# Designing a nanobody against a bacterial DNA polymerase beta protein

A glutamate on a strand of the target, a bacterial DNA polymerase beta protein, offers a binder both its charged side chain and its backbone.

Target sequence: MIRLNSAQQNKLKKAGVIALFLFGSKALGVDGPLSDTDIAILLDKKVPEDQIFRKSVDYEYFISNLFPKIKDIEVTLLNNAPIGLQTTILREGKLLFCADYQKLADFREKTIILACDLLPFIQYHQQNFLNRFYANTT

Starting nanobody: EVQLVESGGGVVQPGGSLRLSCVASRITVSSSAMAWYRQTPGNQRDWLAEINRRGRTYYADSVKGRFTVSRDNAKNTVYLQMNSLRPEDTALYYCRDELKDYWGQGTLVTVSS

All structures and binding effects described here are computed, not measured. Numbering runs sequentially along each chain and follows no antibody scheme.

That glutamate, E74, shares an acidic patch with target D36, D38, E60 and D72, which the binder's CDR2 faces. CDR3 lies against a target helix bearing E49 and F53, while binder framework residue W47 rests on target P82, G84 and L85. Each candidate changes the parent sequence, meaning the best binder so far.

## 1. D101Y

Binder D101, in CDR3, sits near the like charge of target E49. Introduced into the binder, D101Y gives a lower predicted affinity, so the parent sequence stays.

The tyrosine lies against target E49 and I52 and hydrogen bonds to the N80 backbone, but binder R96 loses its salt bridge to E49. That loss may outweigh the relief from repulsion.

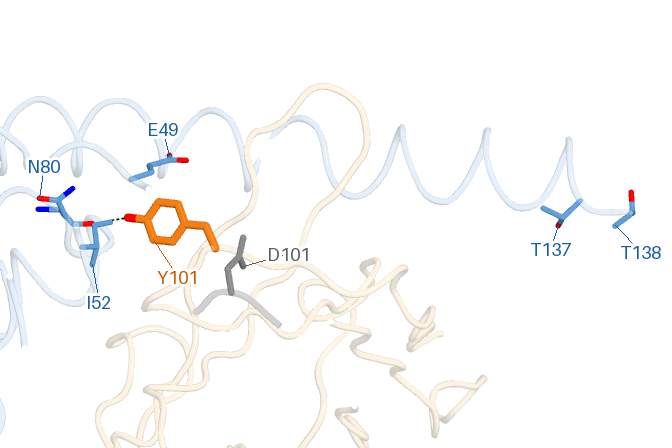
D101Y, with the old side chain in gray, the new one in orange and target residues including E49, I52 and N80 in blue. Here and below, any dashes link polar atoms that lie close in one sampled model; the description keeps to bonds found in a majority of the models.

## 2. N52K and L99K

Binder N52, in CDR2, hydrogen bonds to target D38 and touches E74; binder L99, in CDR3, rests on target F53. In comparison to the parent sequence, the binder carrying N52K and L99K shows a predicted gain in affinity. Both changes carry forward.

The pose shifts, rearranging nearby CDR2 contacts. Binder K52 stays against target E74 and hydrogen bonds to T76. Binder K99 keeps target F53 and adds hydrogen bonds to S56 and the V75 backbone. Long, positive side chains plausibly suit this acidic surface, though neither change can be credited alone.

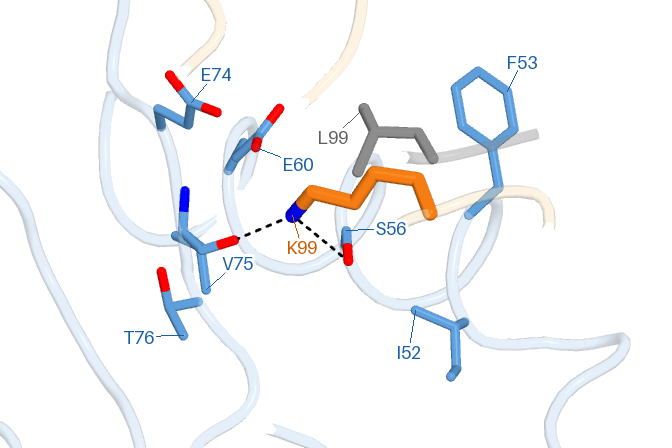
L99K among target residues including F53, S56 and V75.

## 3. E50D

Binder E50, in CDR2, only grazes target L85. E50D in the binder: predicted to be a far poorer binder than the parent sequence, and not kept.

No reliable pose emerges. So slight a contact does not explain why shortening the side chain by one carbon costs so much.

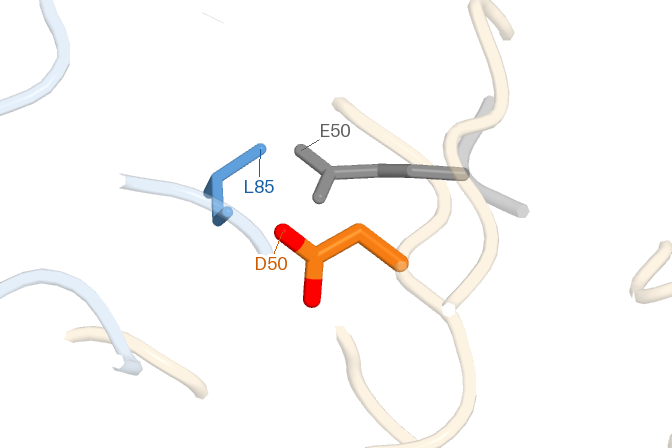
E50D with target L85.

## 4. Y58A

Binder Y58, in CDR2, nestles against target F23, G24, D38 and L85 and hydrogen bonds to D38. The Y58A variant is expected to bind far less tightly than the parent sequence and is dropped.

Its placement on the target is uncertain. Alanine has neither the ring to cover the nonpolar patch nor the hydroxyl to reach the aspartate, so the change probably removes an anchor.

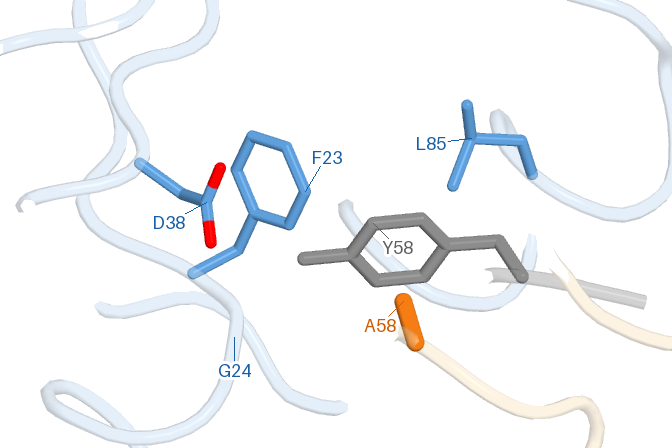
Y58A with target F23, G24, D38 and L85.

## 5. R53K

Binder R53, in CDR2, forms salt bridges with target E60 and D72 and hydrogen bonds to the I73 backbone, while its own backbone bonds to E74. With R53K in place, the binder is predicted to underperform the parent sequence by a wide margin, so arginine stays.

The lysine retains only packing against target E74, and binder R54 loses its backbone hydrogen bond to that residue. Positive charge alone seems insufficient: arginine's broad guanidinium group can engage several partners in a way that lysine's amine may not.

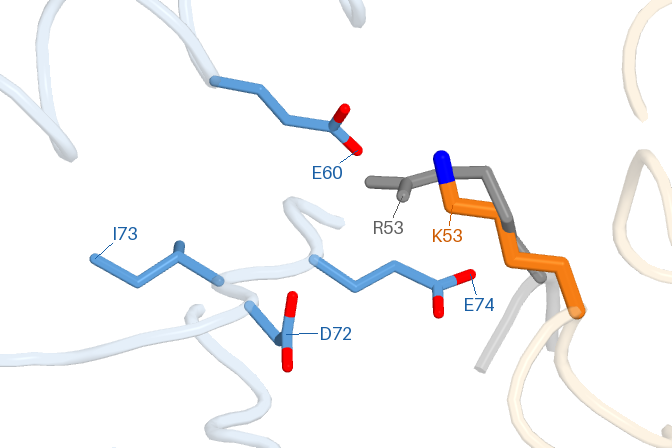
R53K with target E60, D72, I73 and E74.

## 6. R53P

Proline replaces the same binder arginine, which links target E60 with D72, I73 and E74. The entry for R53P against the target is a large predicted regression from the parent sequence, which stands.

The binding mode is unresolved. Proline lacks both charge and a backbone amide hydrogen, and its ring may also distort the loop.

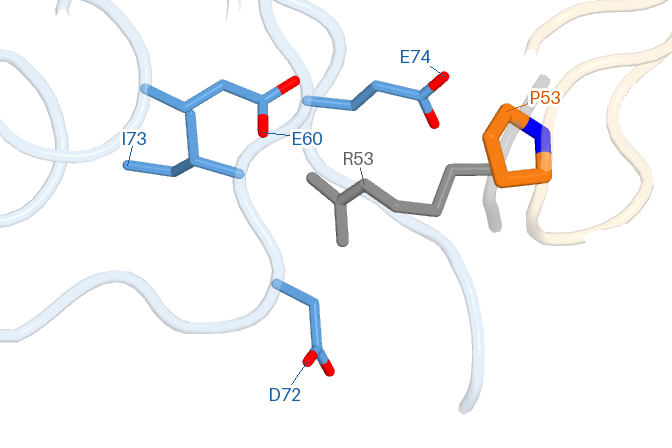
R53P with target E60, D72, I73 and E74.

## 7. R54N and Y58R

Binder R54, in CDR2, touches target D72 and makes backbone-mediated hydrogen bonds with S35 and E74; binder Y58 covers target F23 and L85. Introduced together, R54N and Y58R give a severely compromised computed affinity, and neither is kept.

The candidate has no dependable pose. Losing the tyrosine could suffice, as Y58A suggests, so the effect of R54N remains unknown.

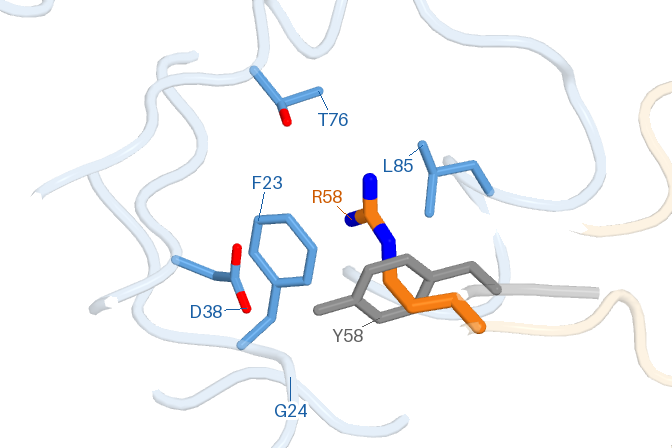
Y58R with target F23, G24, D38, T76 and L85.

## 8. E98M

Binder E98, in CDR3, makes only glancing contact with target I52 and P82. In comparison to the parent sequence, the binder carrying E98M shows a large predicted loss of affinity and is set aside.

It cannot be placed with confidence, and the contacts offer no explanation. As with binder E50, a residue at the margin of the interface is not necessarily free to change.

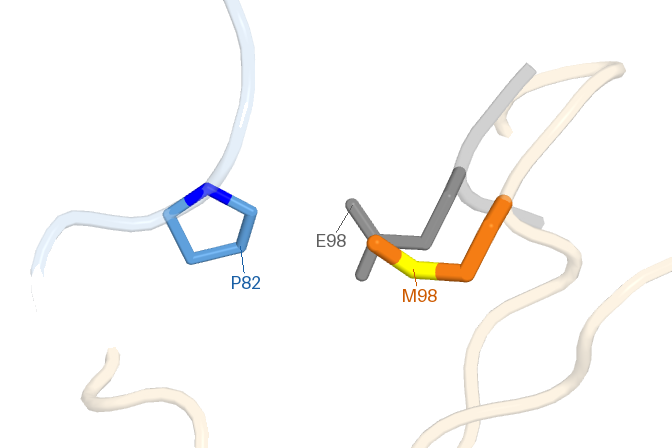
E98M with target P82.

## 9. R53Q and R54K

Binder R53 pairs with target E60 and D72, and binder R54 contacts target S35, D72 and E74. R53Q with R54K in the binder: predicted to bind much more poorly than the parent sequence, which is retained.

Binder Q53 keeps the backbone hydrogen bond to target E74 but forms no salt bridge. Binder K54 pairs with target D72 yet gives up the bonds to S35 and E74, and binder K99 loses its bond to target V75. The new charge pair apparently cannot compensate.

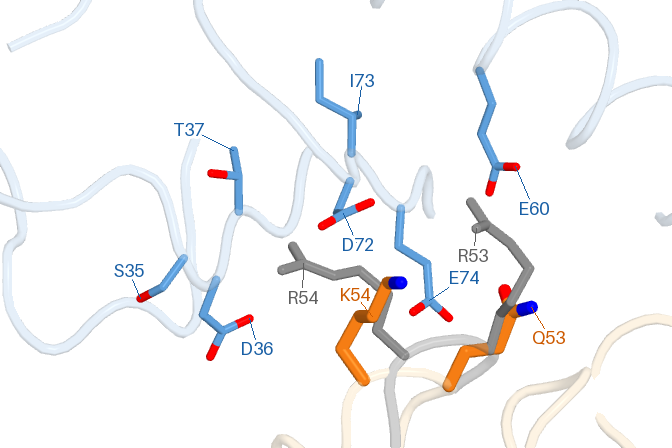
R53Q and R54K among target residues including S35, E60, D72 and E74.

## 10. K99G

Binder K99 lies along target F53 and hydrogen bonds to S56 and the V75 backbone. The K99G variant is expected to bind less tightly than the parent sequence, so lysine remains.

Glycine merely brushes target I52 and F53, and binder R53 loses its bond to the target I73 backbone. The lysine probably contributes both packing and polar contacts, and glycine may also loosen CDR3.

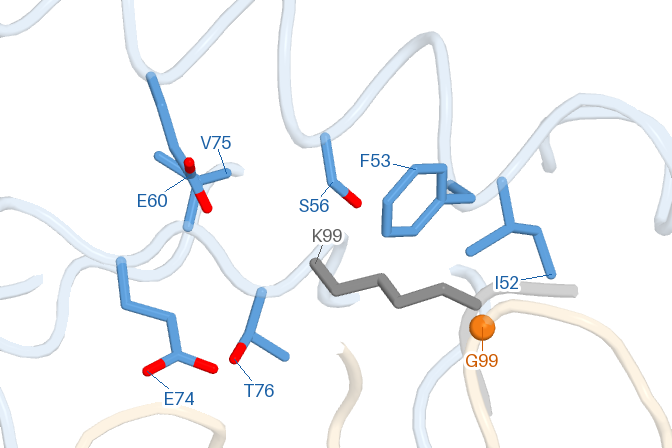
K99G among target residues including I52, F53, S56 and V75.

## 11. A33N and R53H

Binder A33, in CDR1, just reaches target E74, while binder R53 bridges target E60 and D72. With A33N and R53H in place, the binder is predicted to fall far short of the parent sequence, and both are discarded.

No convincing pose results. Histidine is shorter than arginine and mostly neutral, making lost salt bridges a plausible cause, though A33N may contribute.

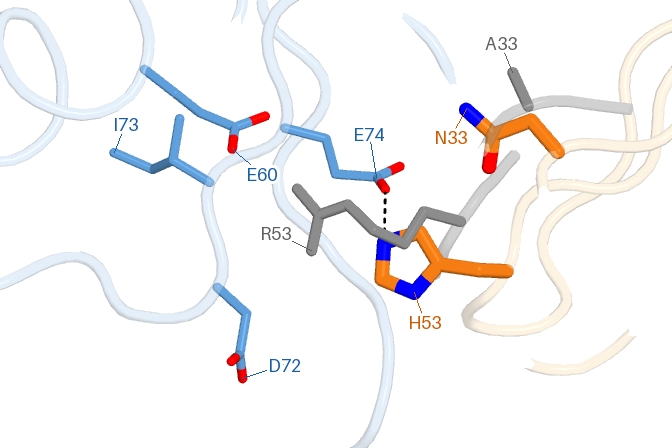
A33N and R53H with target E60, D72, I73 and E74.

## 12. A33S and R53Y

This candidate also replaces binder A33, beside target E74, and binder R53, the partner of target E60 and D72. The entry for A33S with R53Y is a steep computed regression, leaving the parent sequence unchanged.

The serine hydrogen bonds to target E74. The tyrosine keeps the E74 contacts and hydrogen bonds to target E60, but the salt bridges are gone. Neutral hydrogen bonds may be poor substitutes here, although the two changes are not separated.

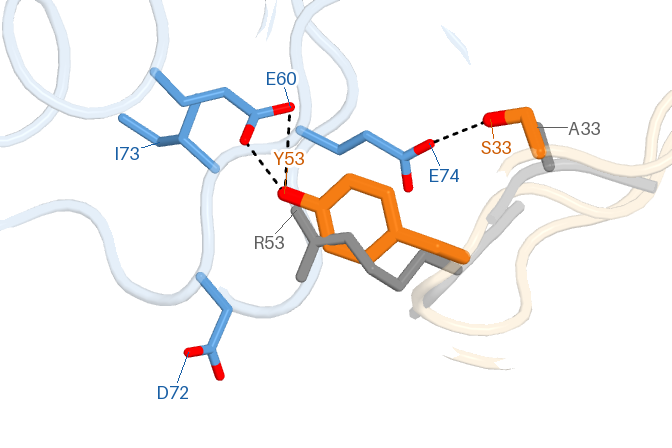
A33S and R53Y with target E60, D72, I73 and E74.

## 13. R54K and Y58M

Binder R54 contacts target S35, D72 and E74; binder Y58 spans target F23, G24, D38 and L85. Introduced into the binder, R54K and Y58M give a sharply reduced predicted affinity and are not adopted.

The pose is unreliable. Methionine is nonpolar but lacks tyrosine's flat ring and hydroxyl, which may matter, while the share due to R54K is unclear.

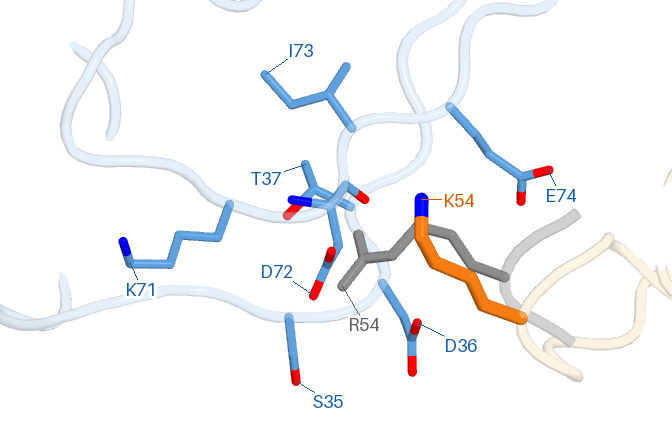
R54K among target residues including S35, D72 and E74.

## 14. R56L and Y58D

Binder R56, in CDR2, forms a salt bridge with target D38 and bonds to the D36 backbone; binder Y58 also hydrogen bonds to D38. In comparison to the parent sequence, the binder carrying R56L and Y58D shows a major loss of modelled affinity and goes no further.

No trustworthy pose is found. Removing a positive charge and adding a negative one near target D38 probably turns attraction into repulsion, besides sacrificing the ring.

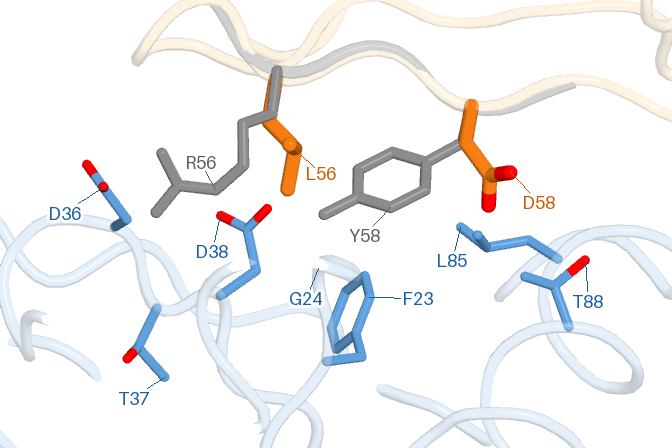
R56L and Y58D laid onto the parent's pose, with target residues including F23, D36, D38 and L85.

## 15. A33E

Binder A33 has only a faint contact with target E74. A33E in the binder: predicted to be a better binder than the parent sequence, and carried forward.

The glutamate sits near the like charge of target E74, so its direct contact does not explain the gain. Elsewhere, binder R54 acquires a salt bridge to target D38. The change may act indirectly, by reorienting the basic side chains of CDR2.

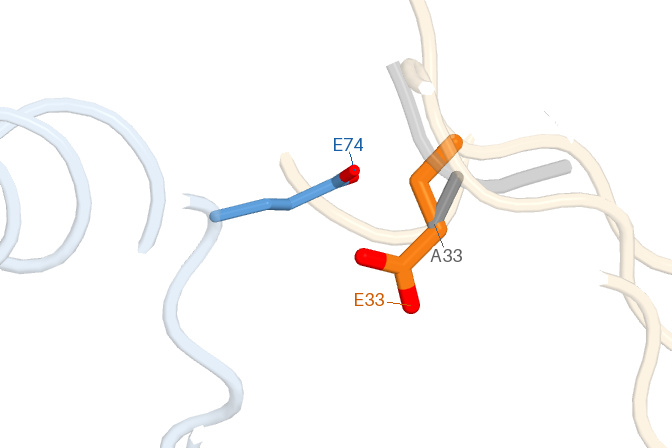
A33E with target E74.

## 16. K52V

Binder K52 lies against target F23 and E74 and hydrogen bonds to T76. The K52V variant is expected to bind much less tightly than the parent sequence and is not retained.

Its position on the target is uncertain. Asparagine and lysine can each hydrogen bond from this position, whereas short, branched valine cannot and may leave nearby polar groups unpartnered.

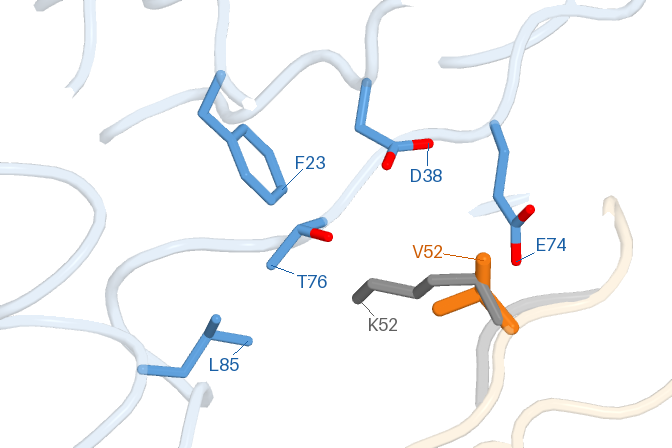
K52V laid onto the parent's pose, with target F23, D38, E74, T76 and L85.

## What this target wants from a binder

The best design carries A33E, N52K and L99K and is predicted to bind far better than the starting nanobody, with a confidently modelled interface.

Final sequence: EVQLVESGGGVVQPGGSLRLSCVASRITVSSSEMAWYRQTPGNQRDWLAEIKRRGRTYYADSVKGRFTVSRDNAKNTVYLQMNSLRPEDTALYYCRDEKKDYWGQGTLVTVSS

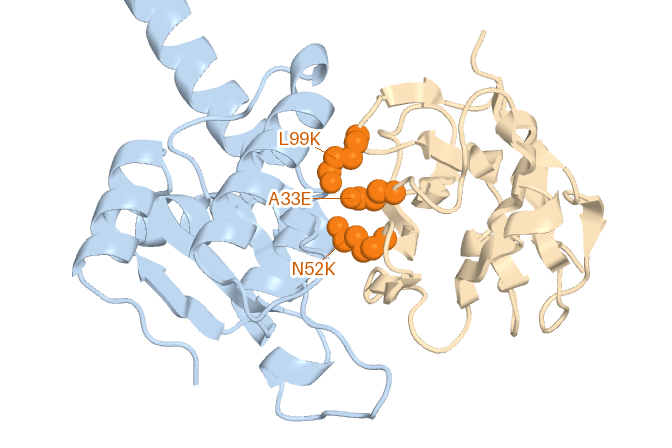
The final complex, with the target in pale blue, the binder in pale orange and side chains that differ from the start as orange spheres.

The predictions favor a basic CDR2 against the target's acidic patch. The clearest preferences are arginine at binder position 53, reaching target E60 and D72, and tyrosine at 58, covering target F23 and L85 while bonding to D38. Lysine is favored at binder positions 52 and 99, where it combines packing with hydrogen bonding. Binder R54 and R56 pair with target D38, though neither is changed in isolation, and glutamate at binder position 33 helps despite its nearness to target E74. Binder W47, D61, R96 and K100 supply further contacts whose importance is untested.

The predictions disfavor replacing binder R53, even with lysine, removing the ring at 58, or placing valine at 52 or glycine at 99. They also argue against treating the binder's peripheral acids as expendable: E50D, E98M and D101Y all lower predicted binding, although the original residues appear to offer the target little.